The starting design was an 83-residue minibinder, with an acidic N-terminal tail and two helices that lay against a bacterial type II toxin-antitoxin system toxin of the MqsR family.

Target sequence: MNIRPTYDLKKLKKLIANEETRHFTKTSIVNAFGLGFSVTEIIDVILSLENSNFYKTMPKRDCVGIWQDVYHSTGKGFDLYIKLQETPKNTGVIINFKQK

Starting binder: EDEDEDEDEDEDETPLGGKGGKDELNKLFFKIVFAFDRFLDELEKILLKYGVKDAEKISELLREFFKNFIKALDKFFDELEKQ

This is the structural model for those sequences.
Amino acid sequence: MNIRPTYDLKKLKKLIANEETRHFTKTSIVNAFGLGFSVTEIIDVILSLENSNFYKTMPKRDCVGIWQDVYHSTGKGFDLYIKLQETPKNTGVIINFKQK
Amino acid sequence: EDEDEDEDEDEDETPLGGKGGKDELNKLFFKIVFAFDRFLDELEKILLKYGVKDAEKISELLREFFKNFIKALDKFFDELEKQ
């Protein structure tokens, strides 16, 4: 049973705070903009995450050895599902950002 | 309670450098949507700074337009990728 994050949240936040080290998937940006978030608002939600917001870590579909951390939060009146990952190239990736 | 479908979908998230054309289309998509987001941010700031009446409602309408624009843009780029 995996009950702790795969990635250190403080490091993820630092990477995602910097435009040069963060990356959005197309899915995440389409979903977040579809909820009415701006990039600034997306980042603010993520930078406000705490370890208590951690929900689970799960394997990436069709990819052995890669895990992605899921957080639950709120923003703009929505309950949010946020999936994050770090890459070996020191990049923080927002894999998904959608309504729960 | 347990209707959460956490599985997953967004399969592709790494910047795995696509085959030329698809990589450039993906870069263009992101450039367009981030530029538009930044434009809306600045416009919204201006509306608030100068006390424009109903600035919040106008911002809401702009973001709703942006949502629909992105859906159309996503479909357009999907069609381009098919050939």

From the binder's first helix, Phe29, Phe30, Val33 and Phe34 covered a largely hydrophobic target surface that included Phe24, Ile29, Val30, Phe33 and Val39. Binder Asp37 hydrogen-bonded to the backbone of target Val39. From the second helix, Phe66 and Ile70 leaned on target Phe33, Arg63 met target Ser38, and Asp74 and Asp78 formed salt bridges with target Lys26.

None of these binders was made or assayed, so every structure and binding effect here is a prediction.

## Variant 1

With Glu7Tyr, Glu11Val and Asp74Asn, predicted binding was unchanged. In the tail, Tyr7 found target Arg61 and Val11 grazed target Lys60. On the second helix, Asn74 replaced the salt bridge to target Lys26 with a hydrogen bond, suggesting that this charge was dispensable, although a new bridge from binder Asp6 to target Lys83 may have compensated.

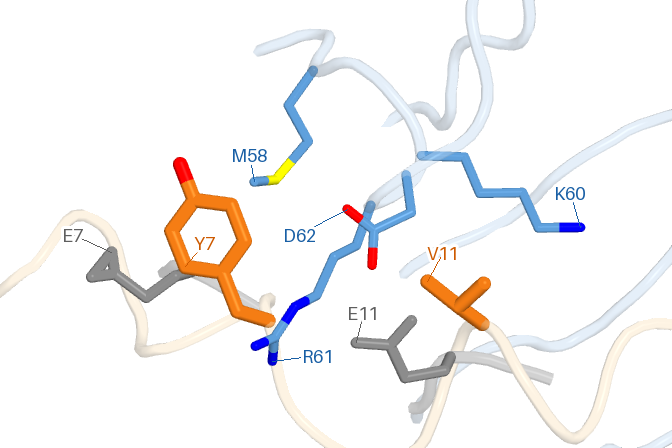
Glu11Val and Glu7Tyr near target Lys60 and Arg61, with old side chains gray, new ones orange and target residues blue. Dashes in these pictures mark polar contacts in a single prediction; only those that persist from model to model count as bonds in the text.

## Variant 2

Asp4Phe and Glu7Asp made no real difference to predicted affinity. Binder Asp4 had only skimmed target Tyr55, His72 and Tyr81, and Phe4 found no lasting partner. Position 7 had none before or after.

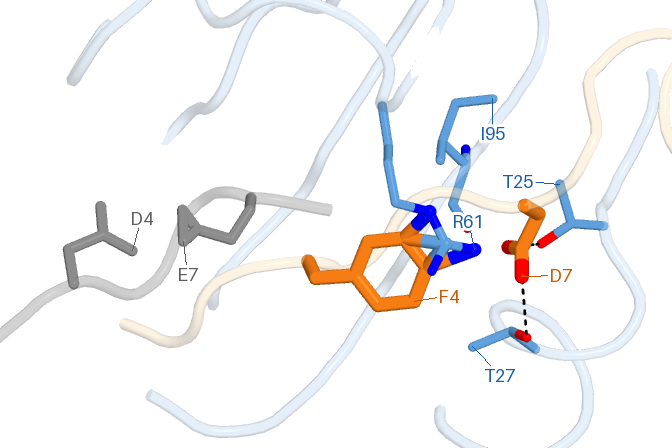
Glu7Asp and Asp4Phe, with target Thr25, Thr27, Arg61 and Ile95.

## Variant 3

Phe34Tyr and Arg63Tyr brought a large predicted loss, and the binder could not be placed reliably. Its Phe34 had nestled among target Phe24, Ile29, Phe33 and Val39, where an added hydroxyl might lack room or a polar partner. Its Arg63 had rested on target Ser38. Either mutation could have been responsible.

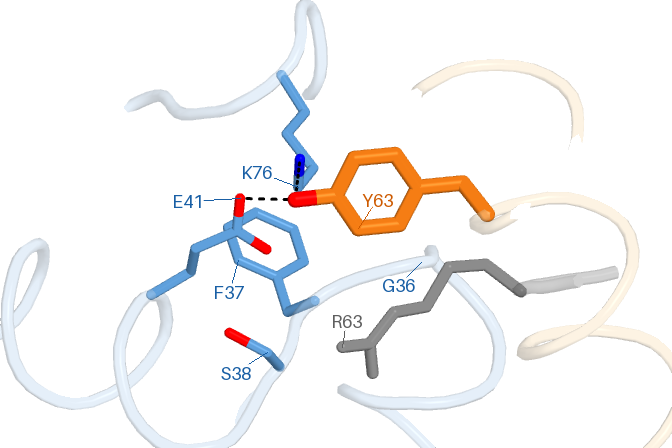
Arg63Tyr, with target Gly36, Phe37, Ser38, Glu41 and Lys76.

## Variant 4

After Asp10Met and Glu13Gln, predicted affinity stayed level. Both tail positions lost faint contacts, Asp10 with target Thr27 and Glu13 with target His23 and Thr25. The binder shifted, and its Asp6 again paired with target Lys83.

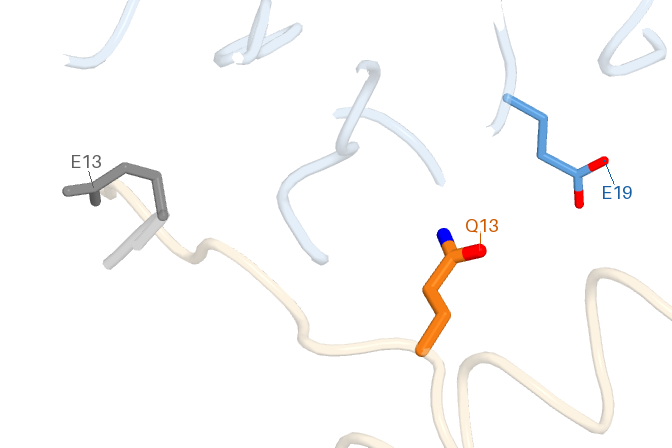
Glu13Gln, with target Glu19.

## Variant 5

Phe29Tyr, Asp37Asn and Phe66His were expected to hurt badly, leaving no trustworthy binding geometry. The two binder phenylalanines had covered target Lys26, Val30 and Phe33, and both became more polar. Asparagine also removed the charge from Asp37, and a carboxylate is generally the stronger acceptor for a backbone NH such as that of target Val39.

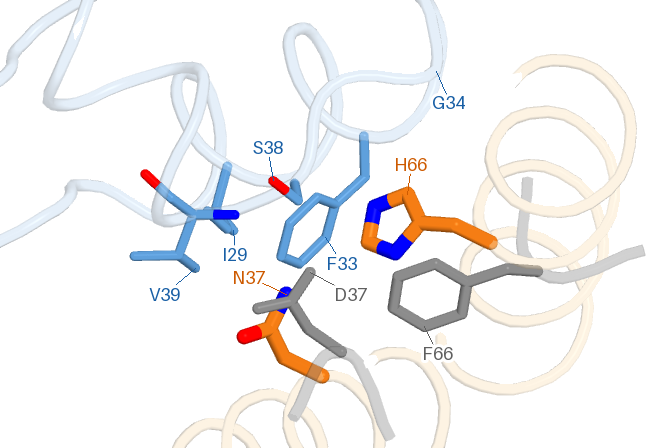
Asp37Asn and Phe66His laid onto the earlier pose, with target Phe33, Ser38 and Val39.

## Variant 6

Predicted affinity was far lower with Glu13Asp and Arg63Met, and the binder's placement became uncertain. Its Glu13 had been only lightly engaged and had tolerated glutamine, so suspicion fell on Arg63, beside target Ser38. That modest contact did not explain so large an effect.

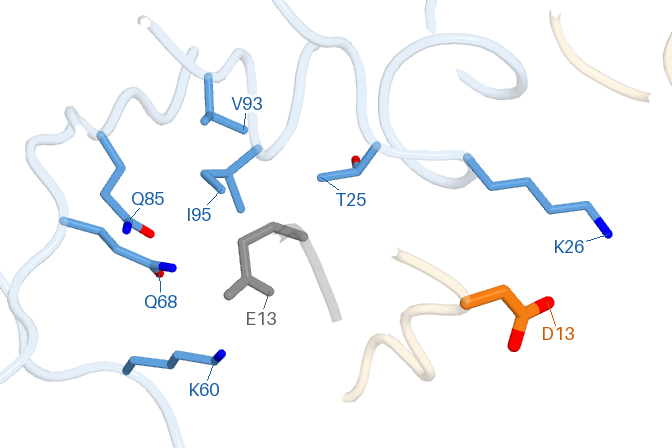
Glu13Asp laid onto the earlier pose, with target Thr25, Lys26, Lys60 and Ile95.

## Variant 7

Asp37Leu with Phe66Val sharply reduced predicted binding, and no dependable complex emerged. A leucine side chain could not keep Asp37's hydrogen bond to the backbone of target Val39, and valine offered much less surface to target Phe33 than the ring had. Both losses may have mattered.

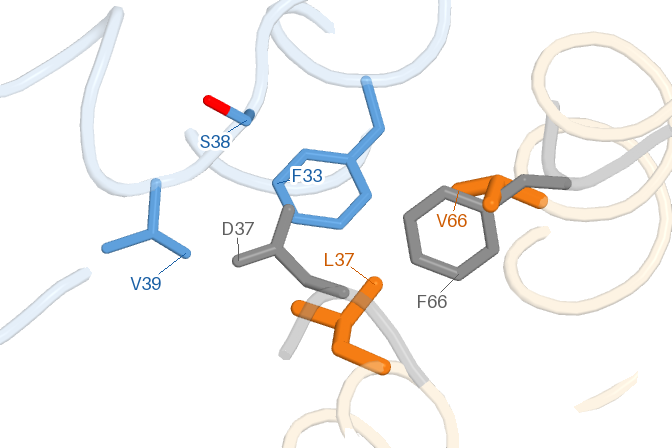
Asp37Leu and Phe66Val, with target Phe33, Ser38 and Val39.

## Variant 8

Glu7Pro, Phe29Leu and Phe34Leu were expected to reduce affinity greatly. Binder position 7 stayed clear of the target. In a shifted pose, Leu29 kept target Lys26 but lost Val30, while Leu34 gave up target Phe24, Ile29 and Phe33 and just brushed Val39. Leucine preserved the hydrophobic character, but apparently lacked the reach and flat face of the rings.

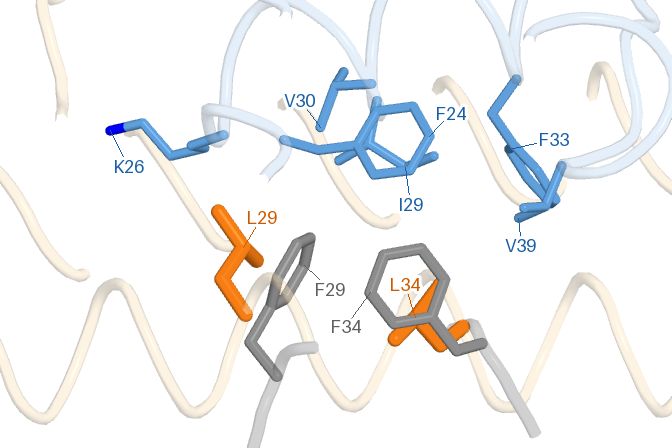
Phe34Leu and Phe29Leu, with target Phe24, Lys26, Ile29, Val30, Phe33 and Val39.

## Variant 9

With Phe66Tyr and Asp74Val, both on the second helix, predicted affinity was higher. Tyr66 kept target Phe33 and extended onto the adjoining loop at Gly36, Phe37 and Ser38, whose polar backbone and serine could plausibly accommodate a hydroxyl. Val74 traded the salt bridge with target Lys26 for hydrophobic contact with target Val30.

The binder also shifted, rearranging its first helix's contacts around target Ile29, and its Asp2 gained a hydrogen bond to target Tyr55. Neither mutation could be credited alone, and both were carried forward in the new running best.

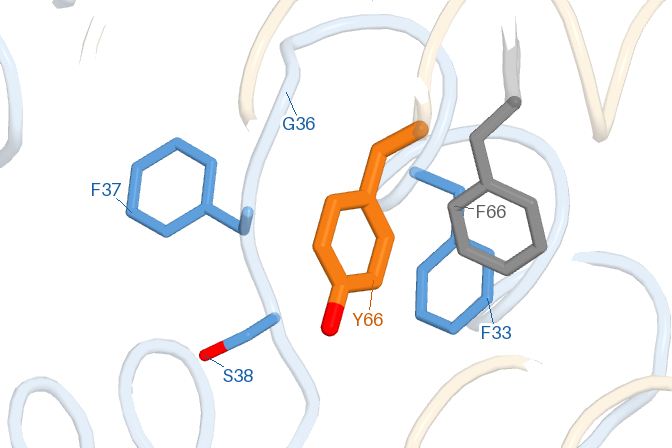
Phe66Tyr, with target Phe33, Gly36, Phe37 and Ser38.

## Variant 10

Leu16Arg and Phe29Ile lowered predicted affinity relative to the new running best. Binder position 16 had no lasting contact either way. Phe29 had lain against target Lys26 and Ile29, whereas the shorter, branched isoleucine only grazed Lys26, again suggesting a need for the ring. Binder Asp2 also lost its hydrogen bond to target Tyr55.

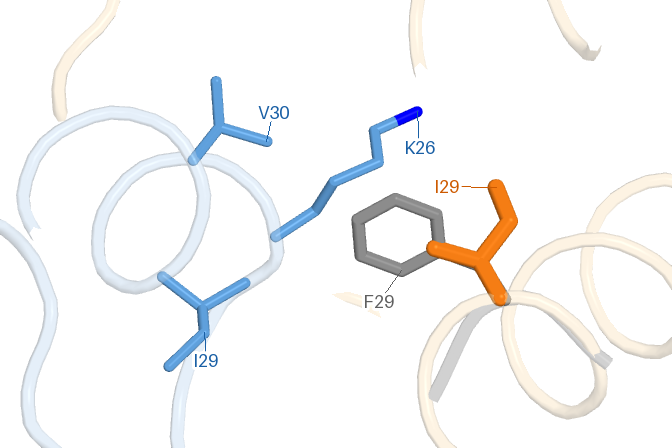
Phe29Ile, with target Lys26, Ile29 and Val30.

## Variant 11

Phe36Leu and Phe69Tyr produced a predicted loss. Both binder rings had just reached target Phe33, and neither replacement held on to it. The binder moved, gaining some contacts and losing others, including those of its Asp2 with target Tyr55. These small changes offered no clear explanation.

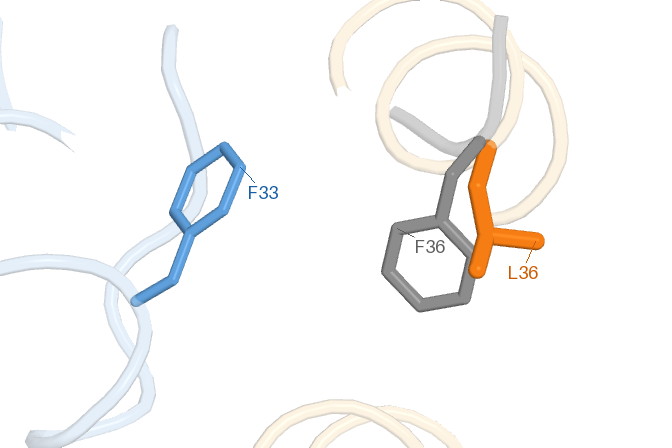
Phe36Leu, with target Phe33.

## Variant 12

Predicted binding was reduced by Glu5Phe and Phe29Tyr. Phe5 lost the glutamate's slight contact with target Lys83. Tyr29 kept target Lys26 but no longer met target Ile29, and as the pose moved, binder Val74 left target Val30. An aromatic ring alone seemed insufficient at position 29, perhaps because the hydroxyl suited these nonpolar surroundings poorly.

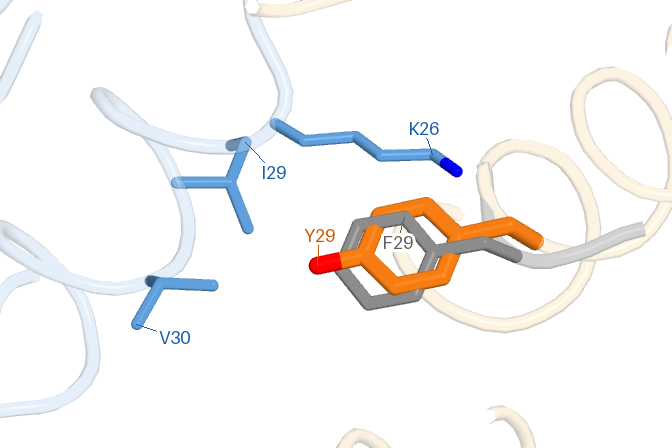
Phe29Tyr, with target Lys26, Ile29 and Val30.

## Variant 13

Asp4Asn, Asp10Phe and Gly17Pro left predicted binding about where it was. Binder position 4 exchanged light contacts with target Lys56 and Met58 for one with Lys98, and position 17 stayed free. Previously unengaged, position 10 now set a ring against target Thr25 and Ile95, and binder Glu81 paired with target Lys26. The added contacts brought no net predicted gain.

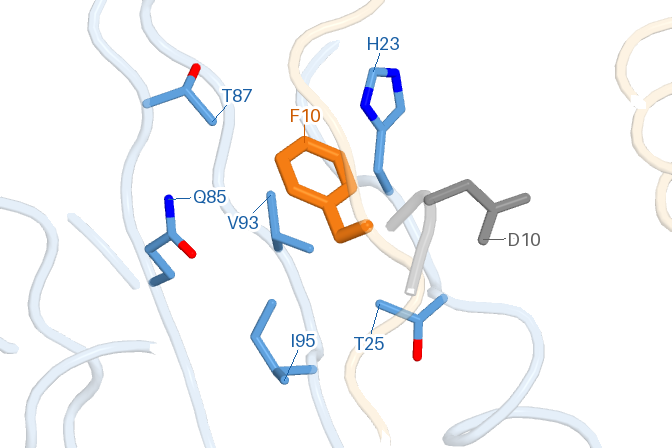
Asp10Phe, with target His23, Thr25, Val93 and Ile95.

## Variant 14

Asp4Tyr and Glu5Leu were expected neither to help nor to hurt. The acids had skimmed target Lys56, Met58 and Lys83, and their replacements settled nowhere. Although the binder shifted and its Phe69 met target Phe33, extra hydrophobic bulk this early in the tail appeared to offer little.

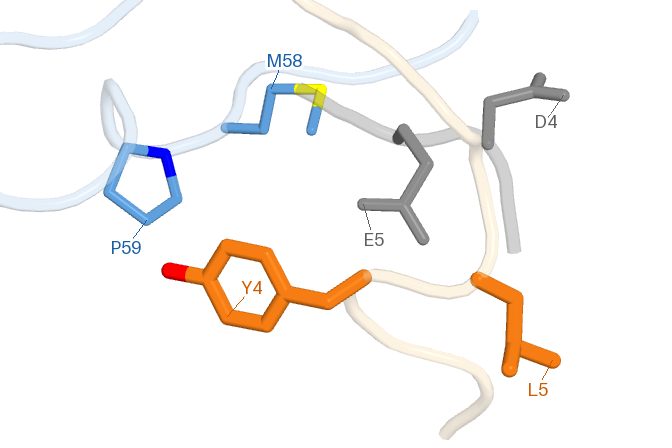
Glu5Leu and Asp4Tyr, with target Met58 and Pro59.

## Variant 15

A steep predicted loss followed Glu9Met, Phe29Lys and Arg63Asn, with no credible placement of the binder. Its Glu9 had only brushed target Thr27. Lysine at position 29 would put a positive charge beside target Lys26 and remove the ring from target Ile29. Asparagine at position 63 removed an arginine that had contacted target Gly36 and Lys76, and any relief of repulsion from that lysine did not rescue the variant.

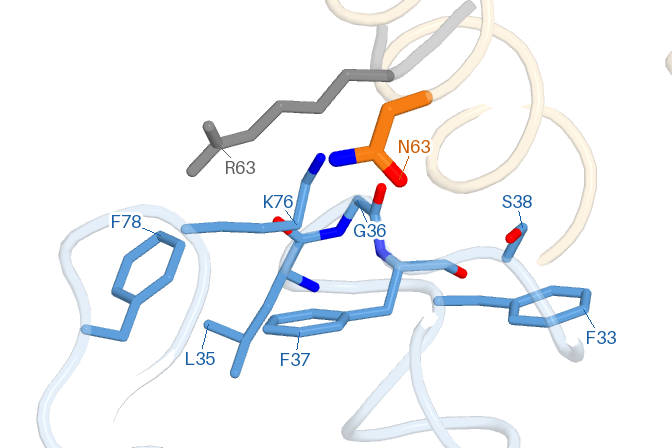
Arg63Asn laid onto the earlier pose, with target Gly36, Ser38 and Lys76.

## Variant 16

Predicted binding was improved by Asp2Ser, Asp12Trp and Phe36Val. Binder Asp12 had hardly reached target Lys60 and Ile95, but Trp12 spread across target Thr25, Gln85, Thr87, Val93 and Ile95. This uncharged patch, mostly on strands, plausibly suited a broad indole better than a small acid.

Ser2 gave up the aspartate's hydrogen bonds to target Tyr55 and Lys56, and Val36 lost a faint contact with target Phe33, which binder Phe69 now engaged. The tryptophan was the likeliest contributor, though it was never tried alone. All three mutations entered the running best.

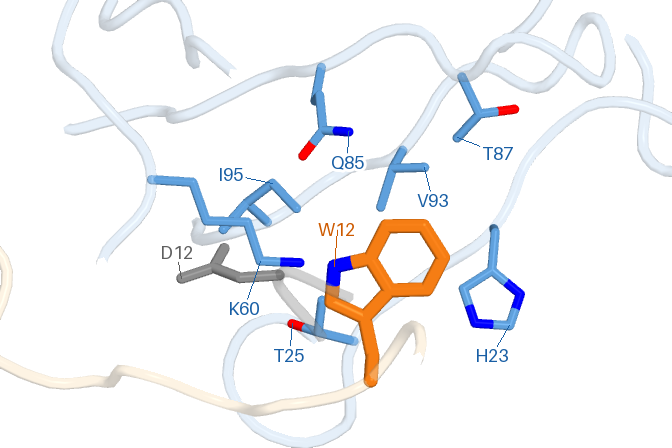
Asp12Trp, with target Thr25, Gln85, Thr87, Val93 and Ile95.

## Variant 17

With Glu9Val and Phe30Leu, predicted affinity held steady. Binder position 9 swapped glancing contacts with target Arg61 and Lys83 for others with Lys60 and Ile95, and the tail lost several polar bonds. Leu30 left target Phe24, Thr25 and Lys26 for Ile29, while binder Phe29 regained target Val30. This repacking may explain why the smaller side chain was tolerated.

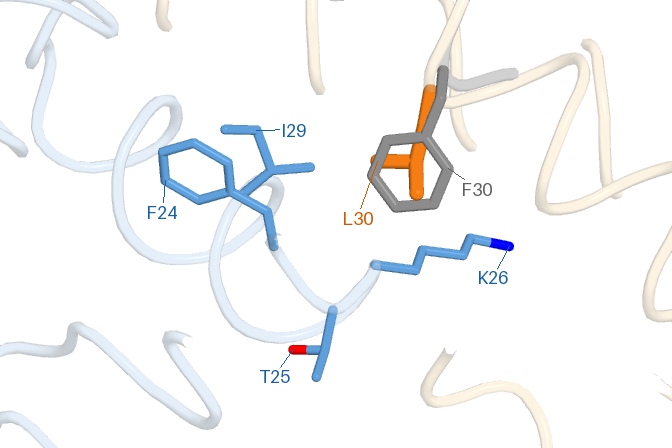
Phe30Leu, with target Phe24, Thr25, Lys26 and Ile29.

## Variant 18

Ser2Asp and Asp10Phe gave neither a predicted gain nor a loss. Restoring binder Asp2 did not restore its contacts. In the running best, Asp10 hydrogen-bonded to the target backbone at Lys26 and Thr27; Phe10 instead lay on target His23 and Val93, while binder Trp12 lost target Ile95. The two rings may have competed for one patch.

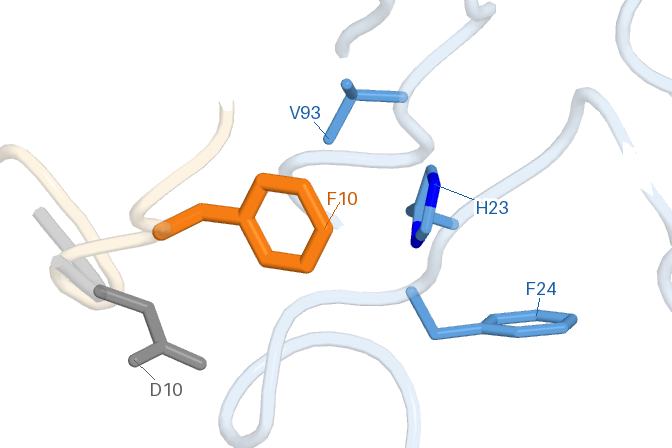
Asp10Phe, with target His23, Phe24 and Val93.

## Variant 19

Glu13Arg, Asp37Gln and Lys67Ile were expected to reduce affinity severely, and the complex could not be modelled with confidence. Binder Glu13 had no steady partner, but Asp37 had bonded to the backbone of target Val39, and Lys67 had lain along target Leu35 and Gly36. The longer, neutral glutamine may have disrupted that bond, though the other mutations could have contributed.

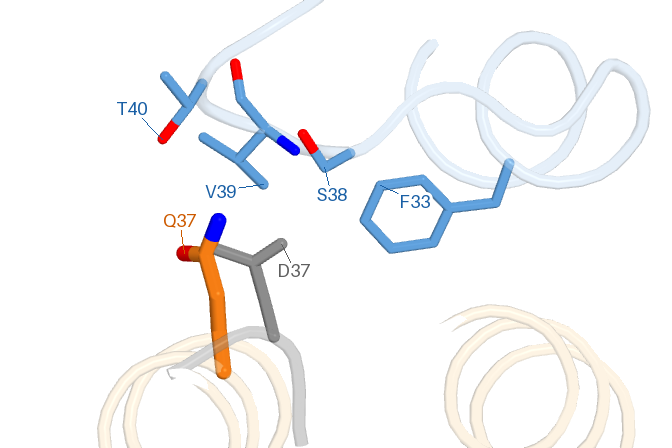
Asp37Gln, with target Phe33, Ser38, Val39 and Thr40.

## What the predictions favored

The overall best was variant 16, which carried Asp2Ser, Asp12Trp, Phe36Val, Phe66Tyr and Asp74Val. It had a confidently modelled interface and higher predicted affinity than the start.

Final binder: ESEDEDEDEDEWETPLGGKGGKDELNKLFFKIVFAVDRFLDELEKILLKYGVKDAEKISELLREFYKNFIKALVKFFDELEKQ

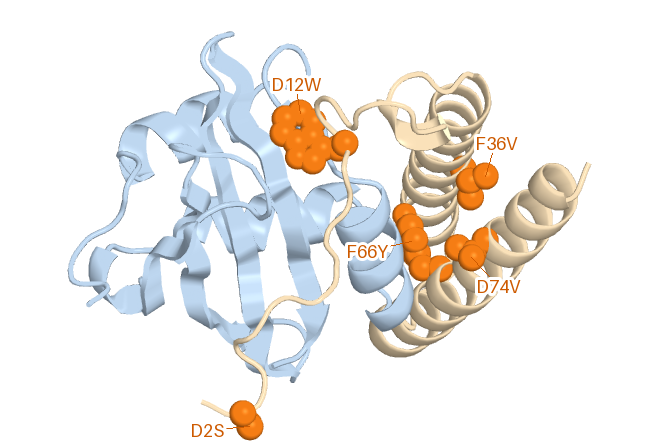
The whole final complex, with the target pale blue, the binder pale orange and side chains that differ from the start as orange spheres.

The predictions favored hydrophobic cover for the target surface running from Phe24 to Val39. On the binder's first helix, that meant phenylalanine at positions 29 and 34, while position 30 also accepted leucine. On the second, it meant Tyr66 reaching from target Phe33 onto the neighboring loop, with Ile70 and Val74 against target Val30. In the tail, it meant a broad aromatic, Trp12, on the patch around target Val93 and Ile95.

They also favored keeping binder Asp37, a short, charged acceptor for the backbone of target Val39, and binder Arg63, whose role the contacts left unclear. Every variant replacing either suffered a large predicted loss, though always alongside other mutations.

The changes to avoid, by these predictions, were smaller or more polar side chains at binder positions 29 and 34, and smaller ones at 66. Most tail changes made little predicted difference, and added bulk there looked worthwhile only when it covered a broad patch of the target.